The target was an anti-sigma factor antagonist from Kitasatospora, with the sequence: MHDHGTSVQAGAVALEDGADVEVRSGGDGTVVCRIAGDLDIESLAPARKALAEVLRGGNRLVVVDLAQVAFCDSSGLNMLLTARADALAAGAVLRLAAVSHPVERLLEITGAAAVFDVRPTVPAAIAELP

The starting binder was a nanobody, numbered here sequentially along its chain: QLQLVESGGGLVQAGGSLRLSCTASGFKYGAGWFRQGPGKEREFVASIILNRDGTYYADSVKGRFTISRDNAKNTLYLQMNSLKSEDTAVYYCATSDWITTKPYREDKYDYWGKGTRVTVSS

Predicted starting complex, target first:
């Protein structure tokens, strides 16, 4: 009875207990993708799918809000790097916003911080036109 | 202030059908139906992504209920077929400013209607 009424998709998608992902418009061809939870091989699939979808959507600017990411490893970093590459290929700008301490630490250790456009808040990331 | 108004509830015999409507001043991205049966917690029924074709259903209603929309009328529908006594509940319409990967969670919805009662008799 543990899952009675809570399993909305009995298929593979509904089984993902991974990262909590929300997407909304930021106006003027901007989309905000907010991610919470862990970004590792076990948990990142919902975030990877959401980023792929918004990057195929013809948006000019994709803002990734990372404020509530509790853990991020090399798999999570690879997802963000892939999203950056996809944005470049689509002619879109990708910005990271409100990067949590775990993500900030990983970017510093790996030297990847230099390749991302990082802003301190979502409003700051949206306000500057690409 | 967004207002959601449900209608179409009533008394229906088991095996019957009923269509609920939810009219709003505007839906943004996610919209859905929840229900609360006697003595139970409110539970997810169905959701739809309003700017894309995506629908999601609770296992208990899949195949029997259909969520749909009419963008011109700002109206969300829930067609309920093959009704069972377990479907007796107050049905709530809800909507969100966000598209979510977890549309079954109540805390993902920002705006709620007051509900319409559905009673399924034996």
């Amino acid at each position: 009875m543990h899952d009675h009424g809570t399993s909305v998709q009995a298929g593979a998608v509904a089984l993902e207990d991974g990262a909590d992902v929300e997407v909304r418009s930021g106006g003027d061809g901007t989309v905000v993708c907010r991610i919470a939870g862990d970004l590792d091989i076990e948990s990142l699939a919902p975030a990877r799918k959401a980023l792929a979808e918004v990057l195929r959507g013809g948006n000019r600017l994709v803002v990734v809000d990372l404020a509530q990411v509790a853990f991020c490893d090399s798999s999570g970093l690879n997802m963000l790097l892939t999203a950056r590459a996809d944005a470049l290929a689509a002619g879109a700008v990708l910005r990271l916003a409100a990067v949590s301490h775990p993500v900030e630490r990983l970017l510093e250790i790996t030297g990847a911080a230099a390749v991302f456009d990082v802003r301190p808040t979502v409003p700051a990331a949206i306000a500057e036109l690409p | 202030q967004l207002q959601l108004v449900e209608s179409g509830g009533g008394l229906v015999q088991a095996g019957g059908s009923l269509r609920l409507s939810c009219t709003a001043s505007g839906f943004k991205y996610g919209a859905g139906w929840f229900r609360q049966g006697p003595g139970k917690e409110r539970e997810f029924v169905a959701s739809i992504i309003l700017n894309r074709d995506g629908t999601y259903y609770a296992d208990s209603v899949k195949g029997r209920f259909t969520i749909s929309r009419d963008n011109a009328k700002n109206t969300l529908y829930l067609q309920m077929n093959s009704l069972k006594s377990e479907d007796t509940a107050v049905y709530y319409c809800a909507t969100s400013d966000w598209i979510t990967t977890k549309p079954y969670r109540e805390d993902k919805y920002d705006y709620w209607g007051k509900g319409t009662r559905v009673t399924v008799s034996s």

Every structure and binding outcome described here came from computational prediction rather than measurement.

The first variant changed the binder's aspartate 97 to serine and proline 103 to aspartate. The reference, meaning the best design so far, was the starting nanobody, which could not be placed reliably on the target, so neither residue had known contacts. In the mutant, predicted binding was diminished. Its placement was also uncertain, leaving the loss unexplained.

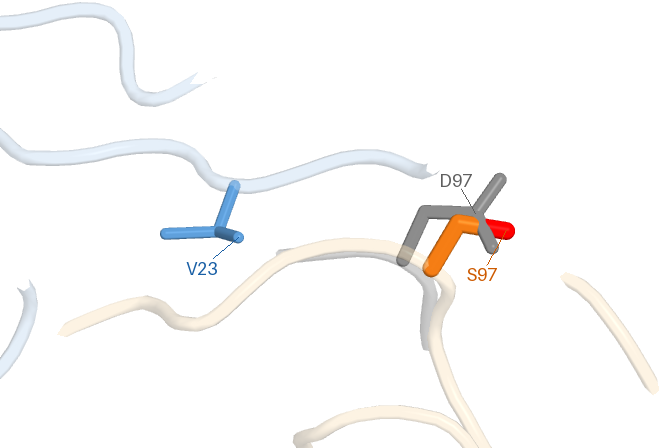
Aspartate 97 to serine near target Val23, with the reference laid onto the variant's pose, the old side chain gray, the new one orange and the target blue. In every panel, a dashed line is a polar contact in that particular model; only those that persist from model to model count as bonds in the text.

The second variant changed tyrosine 29 to phenylalanine and tyrosine 104 to asparagine, again at sites without known partners. The edits rendered the binder neither more nor less potent in predicted binding. No dependable pose emerged, and the reference was retained.

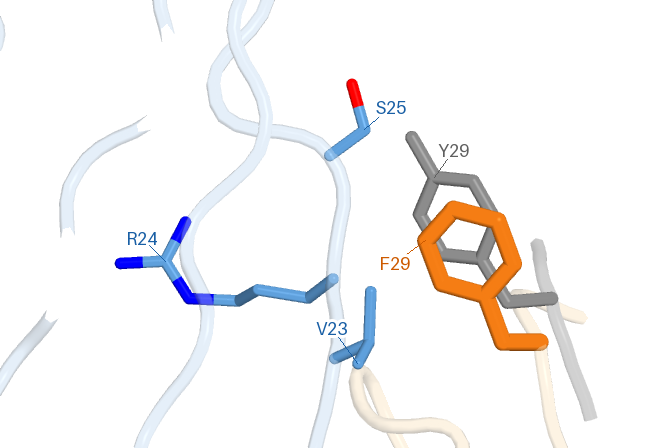
Tyrosine 29 to phenylalanine, with target Val23, Arg24 and Ser25.

Serine 96 to alanine, aspartate 97 to glutamate and aspartate 107 to lysine were tried together. With these edits, computed binding weakened. Neither design had a reliable pose in which to interpret the charge reversal or the two milder changes.

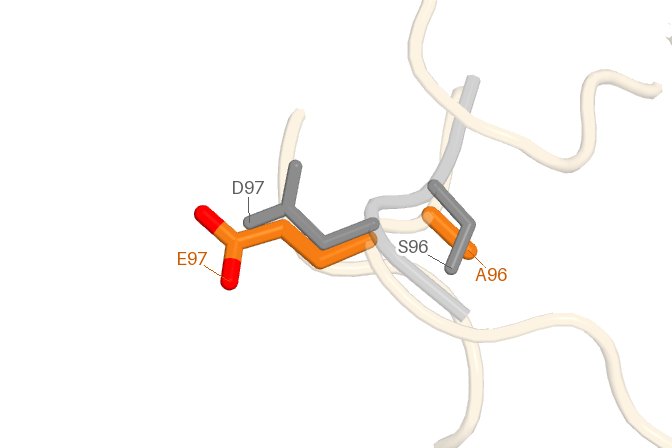
Aspartate 97 to glutamate and serine 96 to alanine, with no target residue close enough to draw.

The next variant combined aspartate 97 to serine, tryptophan 98 to proline and arginine 105 to glutamate. Its predicted binding was reduced. Proline may have constrained the loop unfavorably, but the complex remained too uncertain to tell.

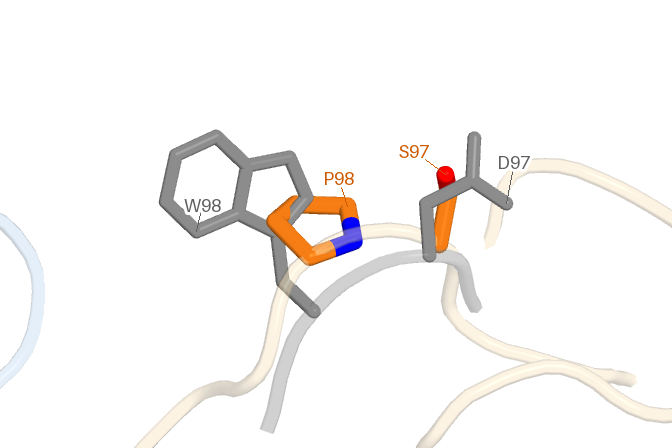
Tryptophan 98 to proline and aspartate 97 to serine, with the reference laid onto the variant's pose and no target residue nearby.

Proline 103 to lysine was then paired with arginine 105 to leucine, moving a positive charge along the loop. The pair was predicted to render the binder less potent. No trustworthy contacts were available to explain why.

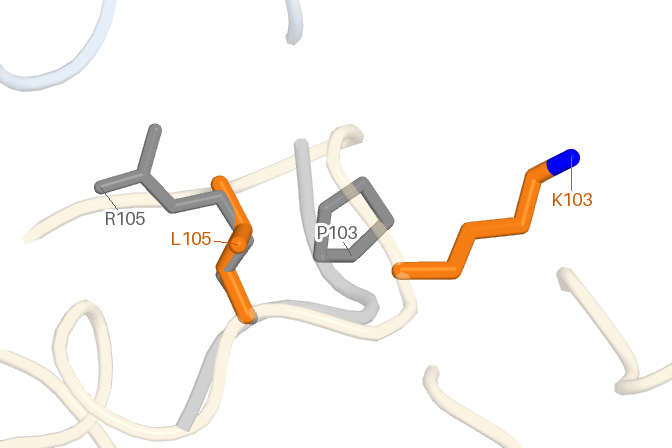
Arginine 105 to leucine and proline 103 to lysine, with the reference laid onto the variant's pose and no target residue in range.

Another variant changed tyrosine 29 to leucine and lysine 108 to histidine. With these edits, modelled binding weakened. An aromatic ring and most of a positive charge had been removed, but without a settled pose neither loss could be tied to the target.

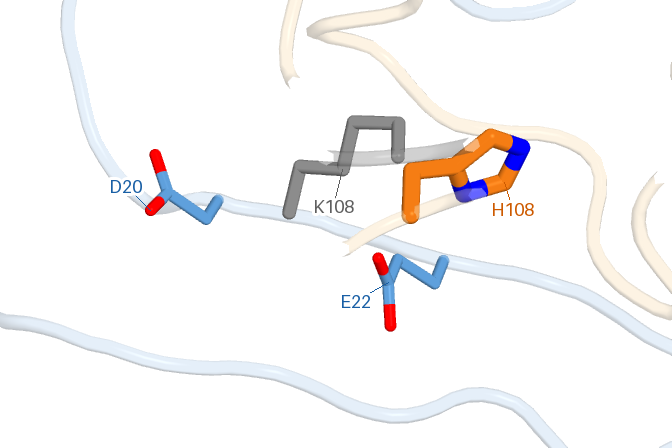
Lysine 108 to histidine, beside target Asp20 and Glu22.

Aspartate 97 to lysine and threonine 101 to isoleucine reversed one charge and made a polar site hydrophobic. This mutant showed diminished predicted binding. Its position on the target was unresolved, and the two effects could not be separated.

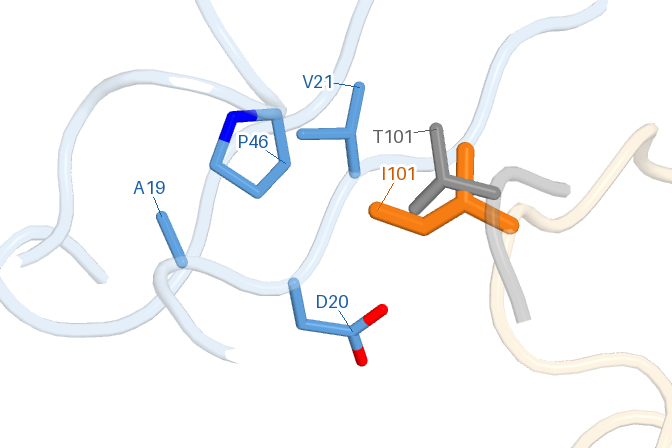
Threonine 101 to isoleucine, with target Ala19, Asp20, Val21 and Pro46.

Tryptophan 98 to glutamate and lysine 108 to phenylalanine followed. They left the binder less potent in the prediction, still without a reliable pose. The shift toward negative charge may have suited this acidic target poorly, although no contacts supported that inference.

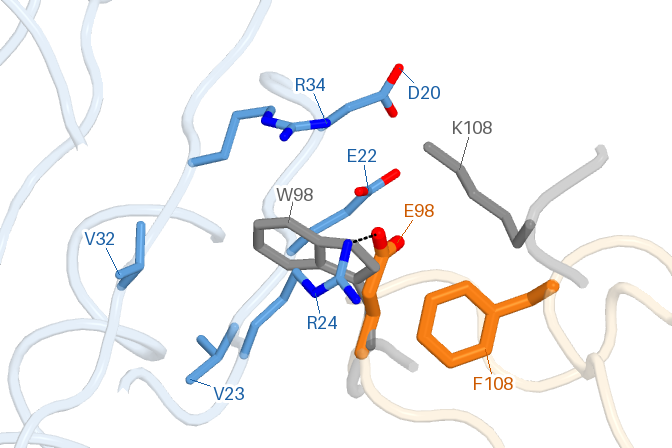
Tryptophan 98 to glutamate and lysine 108 to phenylalanine, with target Asp20, Glu22, Arg24, Val32 and Arg34.

The ninth variant changed tyrosine 56 to asparagine, isoleucine 99 to phenylalanine and threonine 100 to isoleucine. With this combination, binding was expected to weaken. The model was again too uncertain to supply a reason, and the starting nanobody remained the reference.

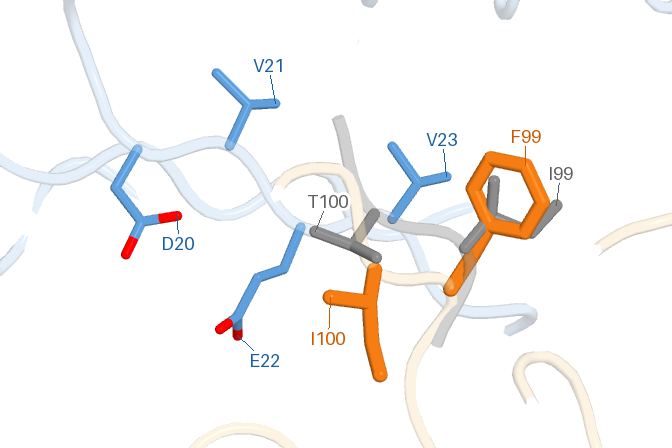
Isoleucine 99 to phenylalanine and threonine 100 to isoleucine, alongside target Asp20 through Val23.

Three consecutive residues, none with established contacts, were edited next: threonine 100 to serine, threonine 101 to isoleucine and lysine 102 to arginine. Predicted binding was greatly enhanced, and this variant became the reference, carrying all three edits forward.

The nanobody now took a defined position along a target strand. Its Ser100 only grazed target Asp20, Val21 and Glu22. Ile101 rested against target Asp20 and Val21 and formed a main-chain hydrogen bond with the backbone of the latter, as paired strands do. Arg102 made a salt bridge with target Asp20 and hydrogen bonds to the backbone of Gly18 and Ala19. Isoleucine favors an extended chain and offers a nonpolar surface, while arginine's guanidinium group can engage a carboxylate and backbone carbonyls together, so both plausibly helped. No edit was isolated, however, and Ile101 had earlier appeared, with Lys97, in a variant that fared worse.

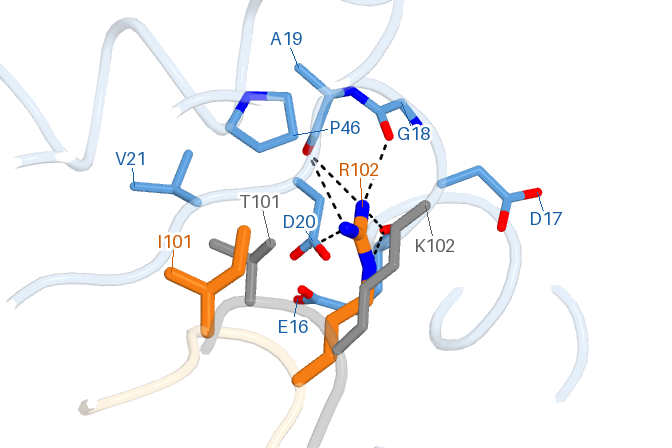
Lysine 102 to arginine and threonine 101 to isoleucine, with target Glu16 through Val21 and Pro46.

The following variant changed tyrosine 29 to glycine, serine 100 to aspartate and arginine 102 to lysine. In the reference, Tyr29 lay against target Arg24 and Ser25, Ser100 brushed the strand, and Arg102 held target Asp20 and the adjacent backbone. The edits rendered the binder far less potent in predicted binding, and the defined pose was lost. Glycine removed the ring, aspartate may have been repelled by target Asp20 and Glu22, and lysine kept arginine's charge without its hydrogen-bonding geometry. Any of these could have contributed.

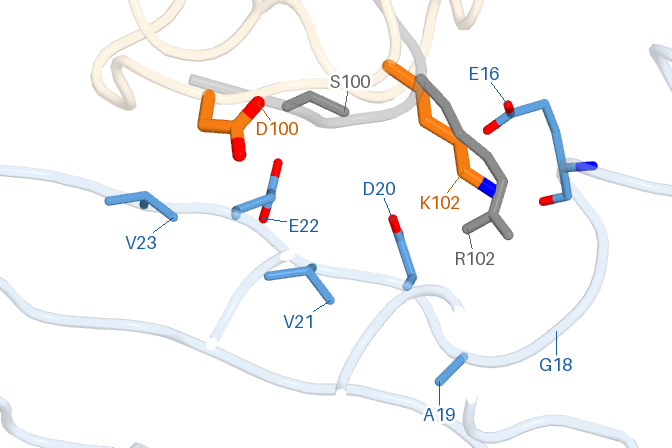
Arginine 102 to lysine and serine 100 to aspartate, with the variant laid onto the reference pose near target Glu16 and Gly18 through Val23.

Tyrosine 56 to alanine was combined with tyrosine 104 to lysine. The binder's Tyr56 had no persistent partner, and Tyr104 only skimmed target Glu16. With these edits, predicted binding weakened. The pose shifted and neither new residue made a lasting contact, so Lys104 gained no stable salt bridge with that glutamate. The sparse original contacts did not explain the loss.

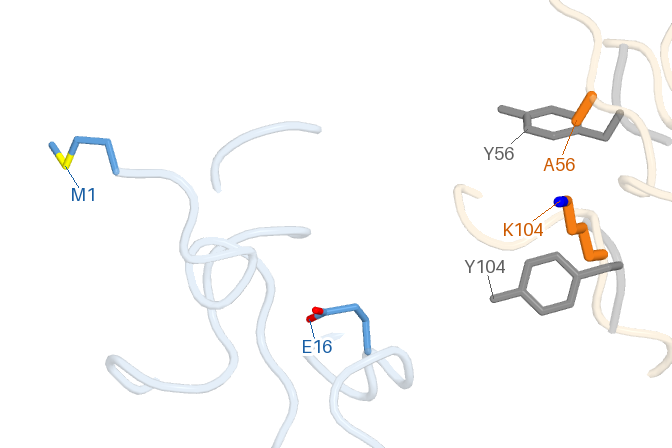
Tyrosine 104 to lysine and tyrosine 56 to alanine, with target Met1 and Glu16.

Next came lysine 28 to glycine, asparagine 51 to arginine and isoleucine 99 to valine. Of the original residues, only Ile99 engaged the target consistently, through a backbone hydrogen bond with Val23. The mutant's computed binding was diminished. In a shifted pose, Val99 kept that bond, Arg51 lightly touched target Asn59, and Gly28 found no steady partner. The cause was unclear, though a smaller side chain at 99 or added flexibility at 28 may have mattered.

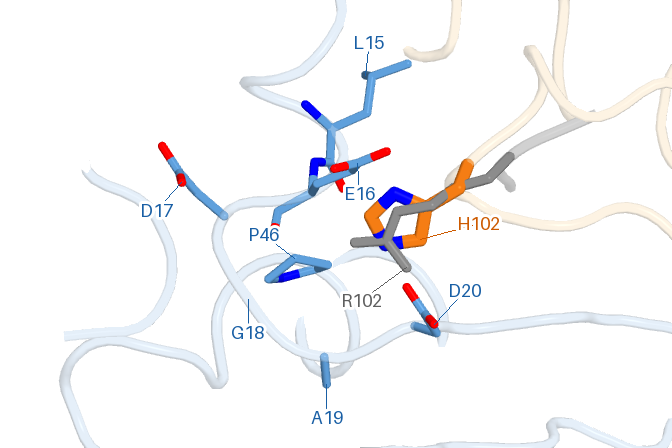
Isoleucine 99 to valine.

Correction of order aside, this passage is incomplete; the full sequence of variants continues as follows.

Between the two variants just described, tryptophan 98 to phenylalanine had been tried with arginine 102 to histidine. Trp98 covered target Glu22, Val23, Arg24, Val32 and Arg34, while Arg102 engaged target Gly18, Ala19 and Asp20. The pair was predicted to render the binder far less potent, and no reliable pose remained. A smaller ring probably covered that broad patch less well, and the shorter, mostly neutral histidine was unlikely to sustain the salt bridge.

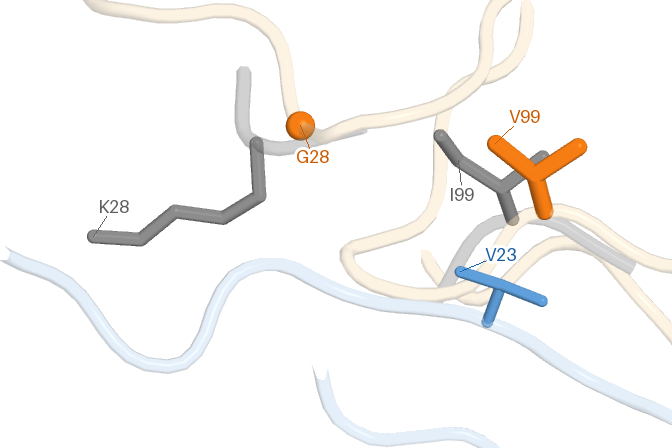
Isoleucine 99 to valine and lysine 28 to glycine, with target Val23.

Tyrosine 29 to leucine and arginine 102 to leucine replaced, respectively, the ring lying on target Arg24 and Ser25 and the partner of target Asp20. With these edits, modelled binding weakened sharply, and the binder could no longer be placed with confidence. A leucine side chain offers neither charge nor hydrogen bonds. Every replacement of Arg102 had accompanied a large loss, suggesting an anchoring role, although each came with other edits.

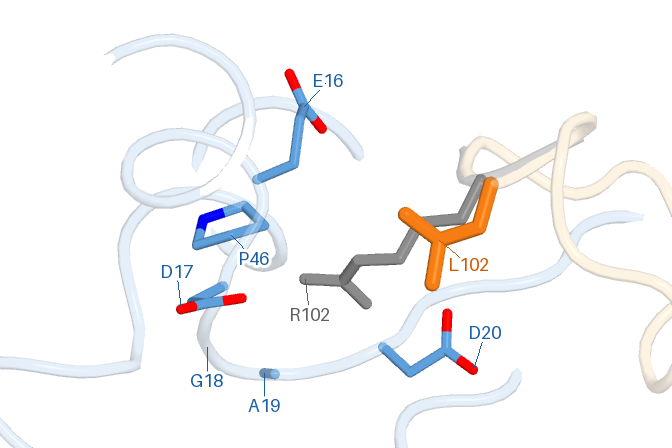
Arginine 102 to leucine, with the variant laid onto the reference pose near target Glu16 through Asp20 and Pro46.

Lysine 28 to leucine and arginine 52 to aspartate replaced two basic residues that had no steady contact with the target. Predicted binding was enhanced, and both edits were kept. Leu28 still lacked a partner, but Asp52 formed a hydrogen bond with target Gln9. The pose also shifted, bringing the binder's Tyr56, Pro103 and Tyr104 against target Val13. The gain plausibly reflected this added packing and the new bond, though neither edit was tested alone.

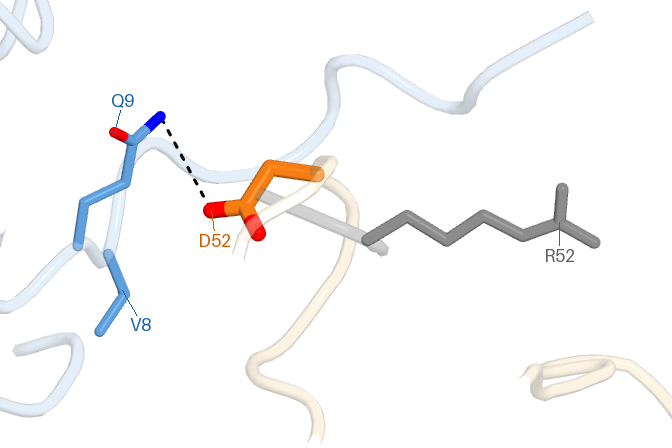
Arginine 52 to aspartate near target Val8 and Gln9, with the preceding reference laid onto the variant's pose.

This variant was the best overall, with predicted binding far above that of the start and a moderately confident interface. It carried Leu28, Asp52, Ser100, Ile101 and Arg102: QLQLVESGGGLVQAGGSLRLSCTASGFLYGAGWFRQGPGKEREFVASIILNDDGTYYADSVKGRFTISRDNAKNTLYLQMNSLKSEDTAVYYCATSDWISIRPYREDKYDYWGKGTRVTVSS

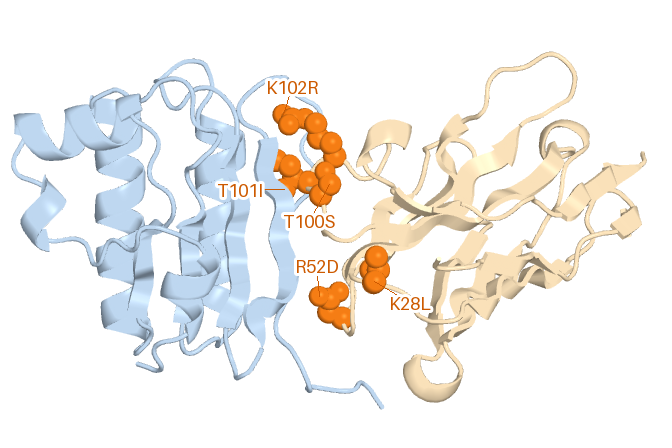
The final complex, with the target pale blue, the binder pale orange and the side chains that differ from the start as orange spheres.

The predictions favored a binder loop that paired its backbone with the target strand, through Ile99 opposite target Val23 and Ile101 opposite target Val21. Branched hydrophobic side chains suited both sites, the first reaching target Val8 and the second Ala10, Ala14, Val21 and Pro46. Arginine was favored at binder position 102, where it joined Lys108 in pairing with target Asp20 and, in the final pose, bonded to the backbone of target Glu16 and Ala19. Large aromatic residues supplied the flanking contacts: Trp98 and Tyr29 around target Arg24, and Tyr56 and Tyr104, with Pro103, around target Val13. Asp52 added a short polar partner for target Gln9. The models disfavored replacing Arg102, even with lysine, trading these aromatic residues for smaller ones, and placing an acid at position 100, although each caution rested on edits made in combination.